The target was an HPt domain-containing protein from Bradymonadaceae.

Target sequence: MRPTMNPNTQPPAPKPALDWDEALKRVAGSQDTLVELVEIFIQQWPQIMDEIEQGVARQDYVTLHRAAHTLKGSASIFGAKPVVEASDRLAEMGKNETTAGAEDALRYLQDELDRLLPELQTRLQ

Starting binder: RRRRRRRAAERAGDYSLRELRAVYSELRRELQYLMTNMGDGDYEKFPRLVRAHVEVKRELERAARA

Structure prediction before any mutation:
Amino acid sequence: MRPTMNPNTQPPAPKPALDWDEALKRVAGSQDTLVELVEIFIQQWPQIMDEIEQGVARQDYVTLHRAAHTLKGSASIFGAKPVVEASDRLAEMGKNETTAGAEDALRYLQDELDRLLPELQTRLQ
Amino acid sequence: RRRRRRRAAERAGDYSLRELRAVYSELRRELQYLMTNMGDGDYEKFPRLVRAHVEVKRELERAARA
């Protein structure tokens, strides 16, 4: 219940949207390579997300699993744990052949992608 | 059809640079494919492909600077 999630407490501390130091380790310290991977991800993620949404809408569990698994793998490059976890949940739904809870899982995934994208775009500078 | 420029690219140094560019383009294409179609086994393959991409890029930068 978002409207009343904070009666008089500070907002929860979100996990970081990415872990750039970990991402640099995966590319052996090559900033230029990591920037290229960011560019590829930014170009590709809308199509992957569309496939996930179509997989849920059509109960196409093979497409759902493959697309969610792909987003999980590519987002892991950047240490983007919230997106990885959200993608993993959707991949499990495809594997288990169910869309129960998929609407909430999709909403959460989109929210975390919306947090991730500006952080990645800042790094293109 | 347009001819591509290949003027002085045939010297030994340019030859190596041309080969490195071709390998780089192929590695980039494969990275893009895997980032949109990653199966279970590709988790192990992907880090190796990234490392190869880094190494070839560094060789290109060395060759362009020399």

All structures and binding changes described here were computed by a model, not measured.

## Design 1

Together, the binder mutations p.Asp40Asn, p.Tyr43Arg and p.Lys57Glu left predicted binding about the same. Position 43 lost its contacts with target His69 and Gly73, while Glu57 traded a salt bridge to target Glu36 for possibly compensating hydrogen bonds to Ser30 and Thr33. The starting binder remained the baseline, the best design so far.

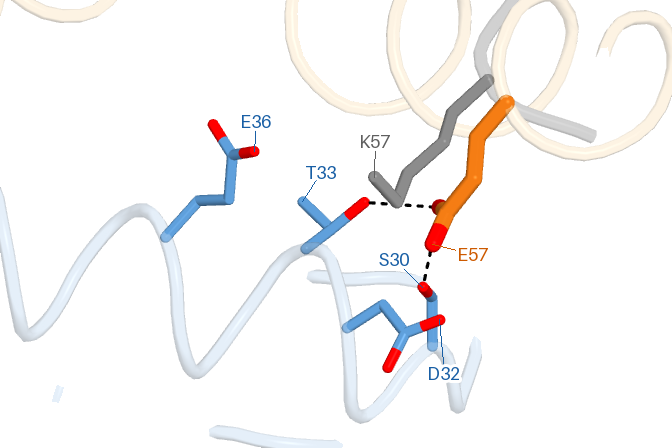
The p.Lys57Glu site, with the old side chain gray, the new one orange, and target Ser30, Asp32, Thr33 and Glu36 blue. Throughout, dashed lines are the polar contacts of just the one model drawn; some don't hold up in repeat predictions, and the text doesn't count them.

## Design 2

Combining p.Met35Ile, p.Met38Phe and p.Val54Tyr was predicted to diminish binding. In the baseline, Met35 nestled against target Ile40, Phe41, Ser74 and Ile77. Branched isoleucine may have fitted there less well, but no reliable structure emerged to show it.

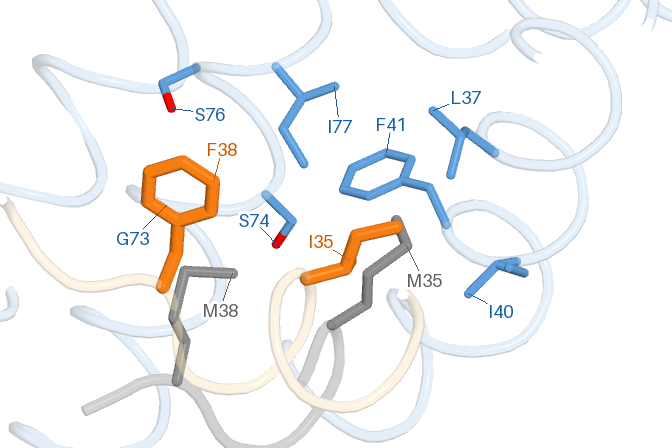
p.Met35Ile and p.Met38Phe beside target Ile40, Phe41, Gly73, Ser74 and Ile77.

## Design 3

With p.Asn37Leu, p.Met38Leu and p.Tyr43Glu, the modelled interaction got weaker. Binder Met38 and Tyr43 had together covered target His69, Thr70 and Gly73. That patch may have been disturbed, although the new binding position was uncertain.

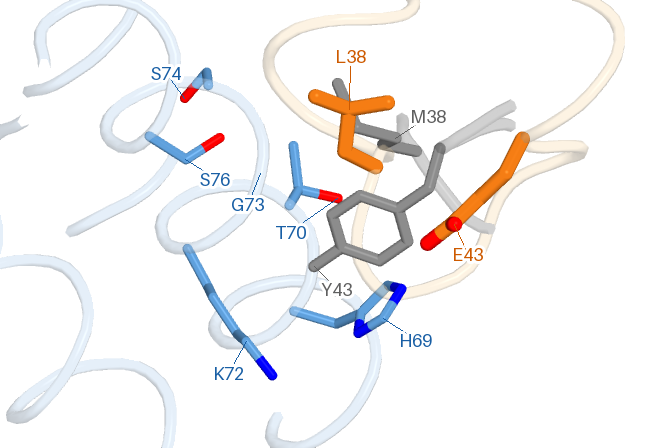
p.Met38Leu and p.Tyr43Glu, overlaid on the baseline pose near target His69, Thr70 and Gly73.

## Design 4

The mutations p.Leu31Lys, p.Arg51Leu and p.Lys57Glu made little predicted difference and were not kept. Target Glu36 gained a salt bridge from Lys31 but lost its bonds to binder positions 24, 53 and 57. Leu51 settled against target Val27 and Ala28, so gains and losses plausibly cancelled.

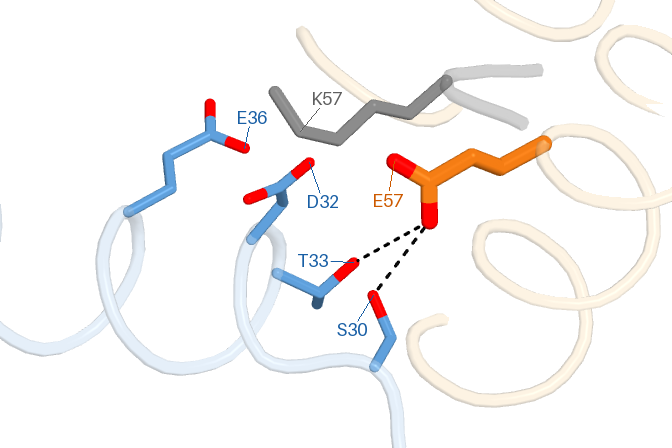
p.Lys57Glu among target Ser30, Asp32, Thr33 and Glu36.

## Design 5

A design carrying p.Arg28Lys, p.Leu31Phe and p.Lys57Asp was expected to be a weaker binder. It could not be placed reliably. Repulsion between Asp57 and target Asp32 and Glu36 was at best a partial explanation, since glutamate there had been tolerated twice.

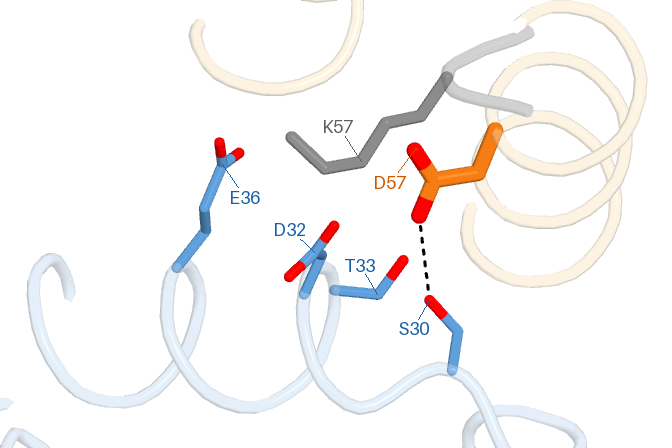
p.Lys57Asp with target Ser30, Asp32, Thr33 and Glu36.

## Design 6

After p.Leu31Phe, p.Lys57His and p.Glu61Leu, predicted binding held steady, as did the baseline. Phe31 reached target Leu37, and Leu61 removed a negative charge near target Asp32. Losing position 57's salt bridge and Met38's contacts with target Thr70 may have offset this.

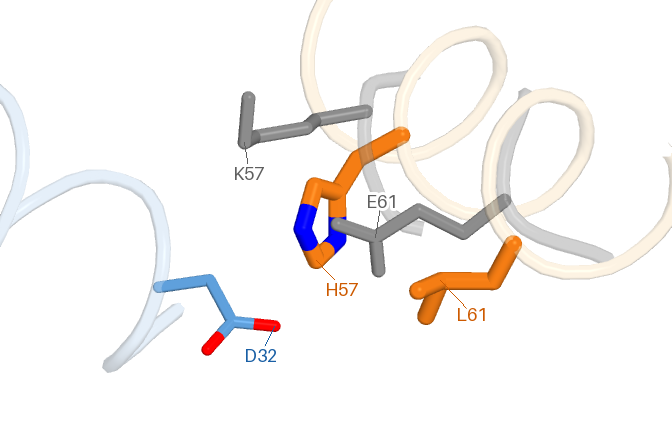
p.Lys57His and p.Glu61Leu near target Asp32, with the old binder overlaid on the new pose.

## Design 7

Introducing p.Asn37Asp, p.Phe46Glu and p.Val50Glu weakened the modelled interaction. Phe46 had rested on target Ile77, and Val50 on target Val27 and Leu37. The new geometry was unresolved, but these greasy surfaces probably offered a carboxylate little in return for shedding water.

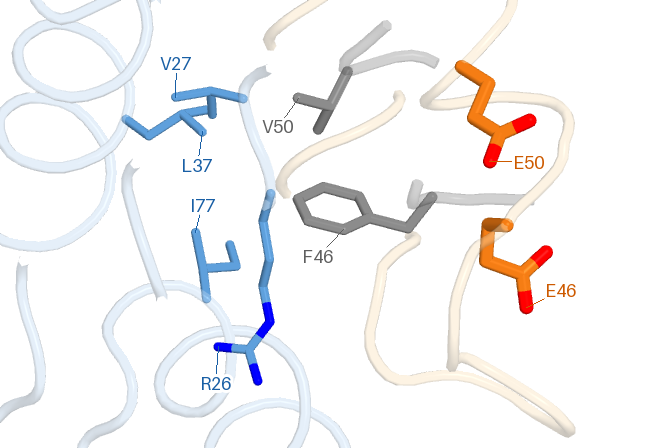
p.Val50Glu and p.Phe46Glu, placed on the baseline pose beside target Arg26, Val27, Leu37 and Ile77.

## Design 8

The set p.Leu34Val, p.Val50Ile and p.Glu61Phe was predicted to leave binding much as it was, and was not adopted. Ile50 preserved hydrophobic contact with target Val27, though not Leu37, while binder Val34 and Phe61 made little or no contact.

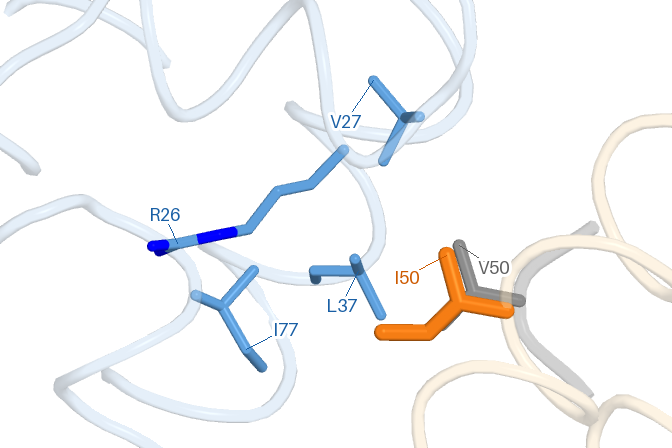
p.Val50Ile with target Arg26, Val27, Leu37 and Ile77.

## Design 9

Making p.Met35Ser, p.Thr36Arg and p.Asp40Pro was predicted to diminish binding. Serine was probably too small and polar to replace Met35 against target Ile40, Phe41 and Ile77. Without a dependable structure, crowding by Arg36 or strain from Pro40 in the binder's loop also remained possible.

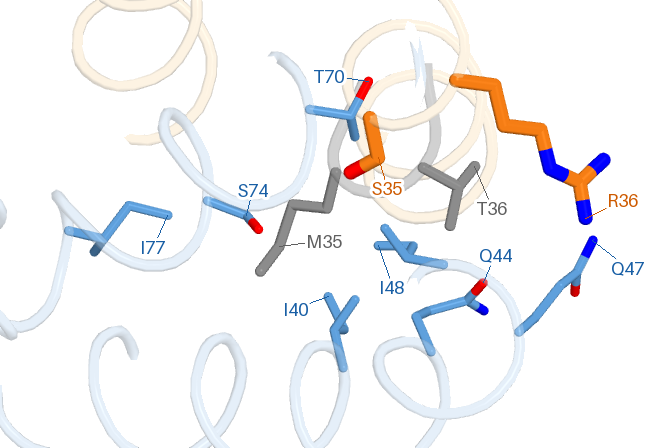
p.Met35Ser and p.Thr36Arg, superimposed on the baseline pose near target Ile40, Gln44, Ser74 and Ile77.

## Design 10

With p.Arg28Tyr, p.Gln32Arg and p.Thr36Gly, the modelled interaction got much stronger, and this design became the baseline. All three sat on the binder's second helix. Tyr28 lay against target Ile40, which the old arginine had only grazed. Arg32 also touched that isoleucine, adding a hydrogen bond to target Gln43 and a backbone hydrogen bond with Gln44.

Gly36 replaced threonine's packing on target Gln44 with another backbone hydrogen bond. Removing the side chain may have let the helix sit closer, but no single mutation could be credited.

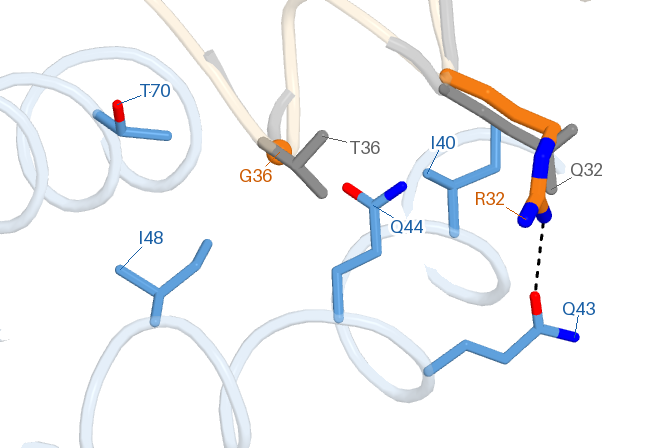
p.Gln32Arg and p.Thr36Gly facing target Ile40, Gln43 and Gln44.

## Design 11

The combination of p.Tyr28Asn, p.Met35Gln and p.Tyr43Gln was expected to give a far weaker binder. Polar amides replaced three packing side chains, two of which had covered target Ile40. Lost hydrophobic contact was a likely cause, though the complex could not be modelled confidently.

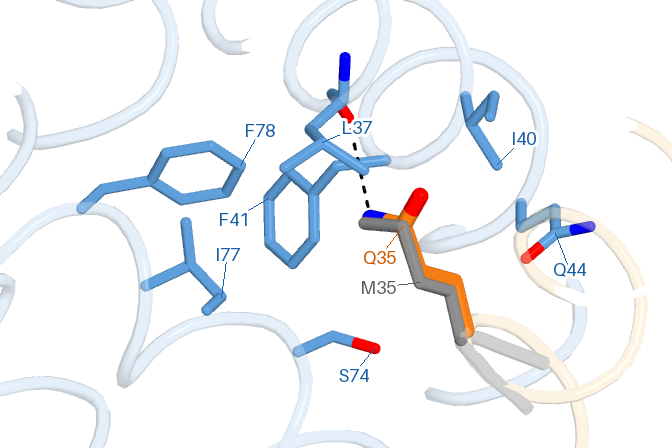
p.Met35Gln amid target Leu37, Ile40, Phe41, Ser74 and Ile77.

## Design 12

Together, p.Tyr15Met, p.Tyr24Gln and p.Ser25Asp were predicted to boost binding, and all three joined the baseline. None of the new residues touched the target consistently, and Tyr24's hydrogen bond to target Glu36 disappeared. The contacts did not explain the gain.

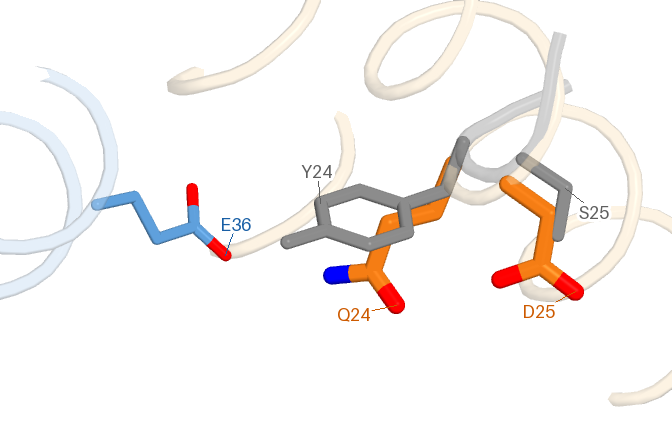
p.Tyr24Gln and p.Ser25Asp shown with target Glu36.

## Design 13

After p.Tyr28Ile, p.Gly36Glu and p.Val54Arg, the modelled interaction got far weaker. No trustworthy arrangement was found. Long, charged side chains may have fitted poorly where Gly36 had met target Gln44 and where Val54 had touched target Ser30 and Thr33.

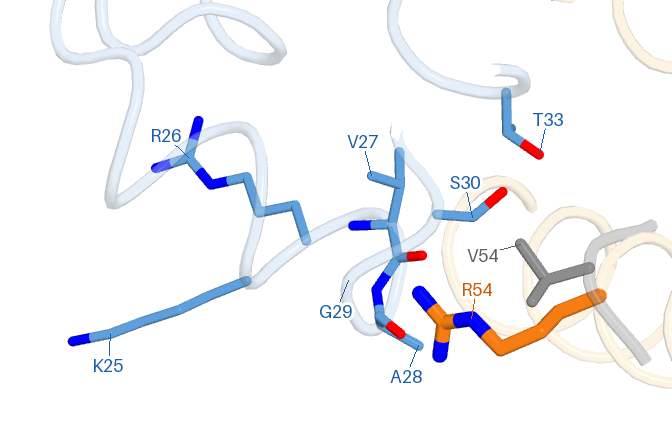
p.Val54Arg, overlaid on the baseline pose beside target Val27, Ser30 and Thr33.

## Design 14

The mutations p.Met35Phe, p.Gly36Gln and p.Phe46Trp were predicted to diminish binding sharply. Both aromatics gained contacts: Phe35 reached target Phe78, and Trp46 reached target Arg26 and Leu37. However, binder positions 32 and 36 lost their hydrogen bonds with target Gln43 and Gln44, suggesting that the added bulk disrupted a close fit.

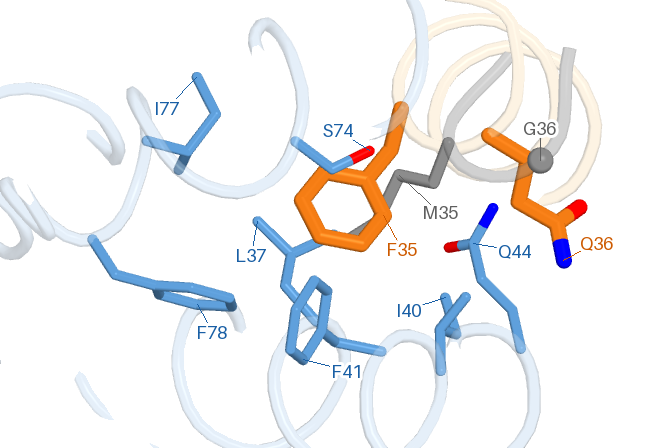
p.Met35Phe and p.Gly36Gln with target Ile40, Phe41, Gln44 and Phe78.

## Design 15

With p.Arg32Tyr, p.Gly36Leu and p.Lys57His, the design was expected to be a much weaker binder. Its placement was uncertain. Since His57 had been tolerated in design 6, suspicion fell on replacing Arg32 and Gly36, the partners of target Gln43 and Gln44.

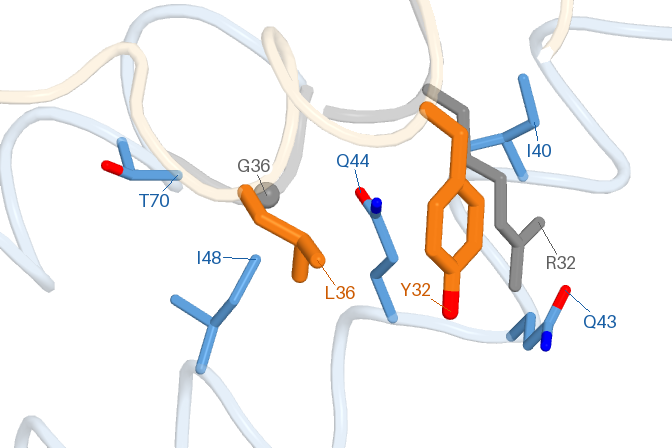
p.Arg32Tyr and p.Gly36Leu near target Ile40, Gln43 and Gln44.

## Design 16

Introducing p.Tyr43Met, p.Arg51Leu and p.Leu60Ile strengthened the modelled interaction, giving a new baseline. On the binder's third helix, Met43 kept tyrosine's packing against target His69, Lys72 and Gly73 without its hydrogen bonds. Leu51 gained contact with target Val27, while Ile60 made no lasting contact. Extra hydrophobic packing may have helped, though Leu51 had also appeared in the neutral design 4.

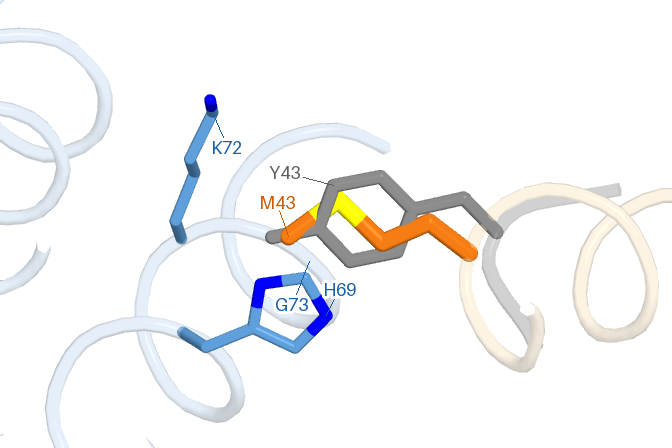
p.Tyr43Met beside target His69, Lys72 and Gly73.

## Design 17

Combining p.Arg32Glu, p.Leu51Glu and p.Lys57Met was predicted to diminish binding. Glu32 retained arginine's contacts, but Glu51 let go of target Val27, and Met57 could not form lysine's salt bridges with target Asp32 and Glu36. A more negative binder may also have suited this acidic patch poorly.

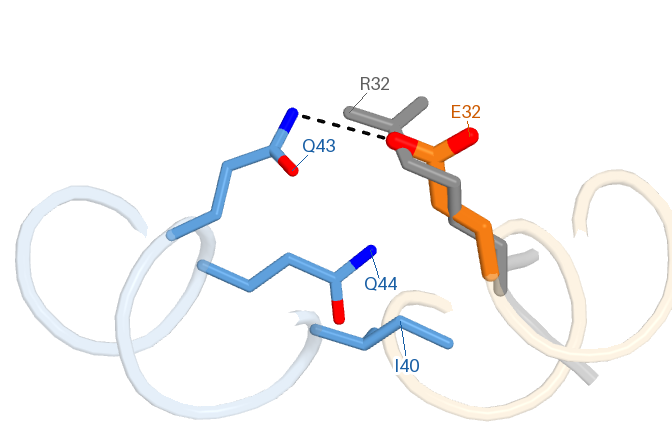
p.Arg32Glu with target Ile40, Gln43 and Gln44.

## Design 18

With p.Asn37Leu, p.Gly39Lys and p.Val54Ala, the modelled interaction became far weaker. The binder's loop residues Asn37 and Gly39 had hydrogen-bonded to target Arg66 and His69, while Val54 had covered target Val27, Ser30 and Thr33. Either site could have suffered, as the new structure was too uncertain to interpret.

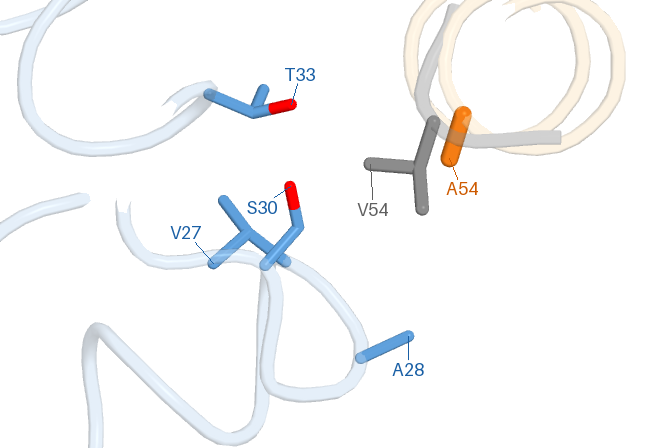
p.Val54Ala, placed on the baseline pose near target Val27, Ala28, Ser30 and Thr33.

## Design 19

The mutations p.Leu34Ile, p.Leu51His and p.Val54Ile left predicted binding essentially unchanged and were not kept. Ile34 stayed peripheral, and Ile54 preserved valine's contacts. His51 exchanged packing on target Val27 for a hydrogen bond to the backbone of target Arg26, perhaps an even trade.

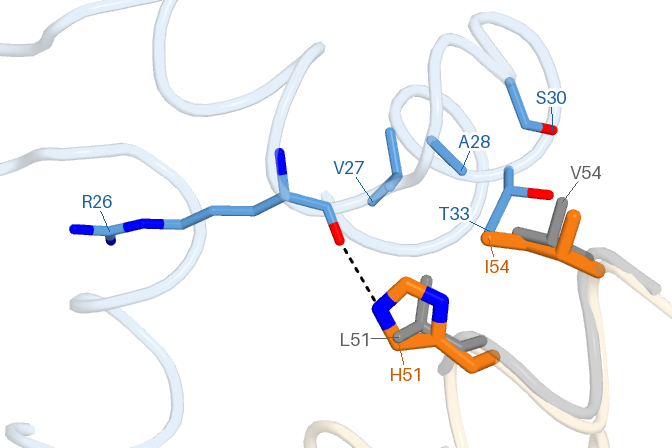
p.Val54Ile and p.Leu51His beside target Arg26, Val27, Ser30 and Thr33.

## What this target wants

Design 16, which also carried the mutations of designs 10 and 12, was the best overall and was expected to be a far stronger binder than the start.

Final binder: RRRRRRRAAERAGDMSLRELRAVQDELYRELRYLMGNMGDGDMEKFPRLVLAHVEVKREIERAARA

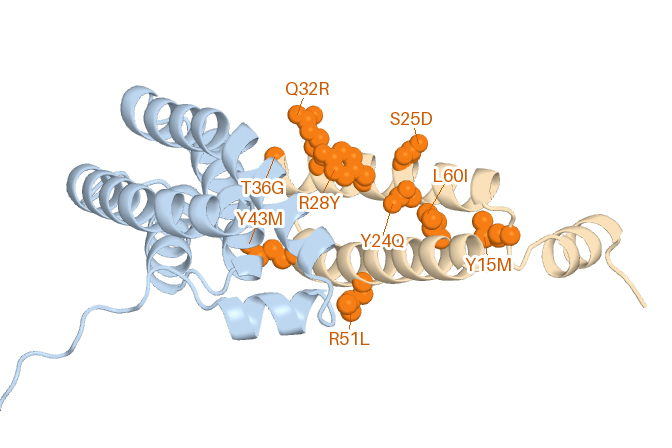
The final complex, with the target pale blue, the binder pale orange, and side chains that differ from the start as orange spheres.

Because mutations came in groups, preferences at single positions were inferred. On the binder's second helix, the predictions favored an aromatic Tyr28 over target Ile40, a long, hydrogen-bonding Arg32 at target Gln43, and a tiny Gly36 against target Gln44. Flexible, hydrophobic Met35 suited the patch around target Leu37, Ile40 and Phe41.

They also favored keeping the binder's Asn37, Met38 and Gly39 loop against target Arg66, His69 and Thr70, with Met43 packing nearby. Modest hydrophobic side chains at binder positions 50, 51 and 54 suited target Val27. Binder Lys57 complemented target Asp32 and Glu36, though it was sometimes replaceable.

The predictions argued against replacing binder Met35 or Asn37, adding bulk at position 36, straying from valine or isoleucine at 54, or placing acids against the target's hydrophobic surfaces.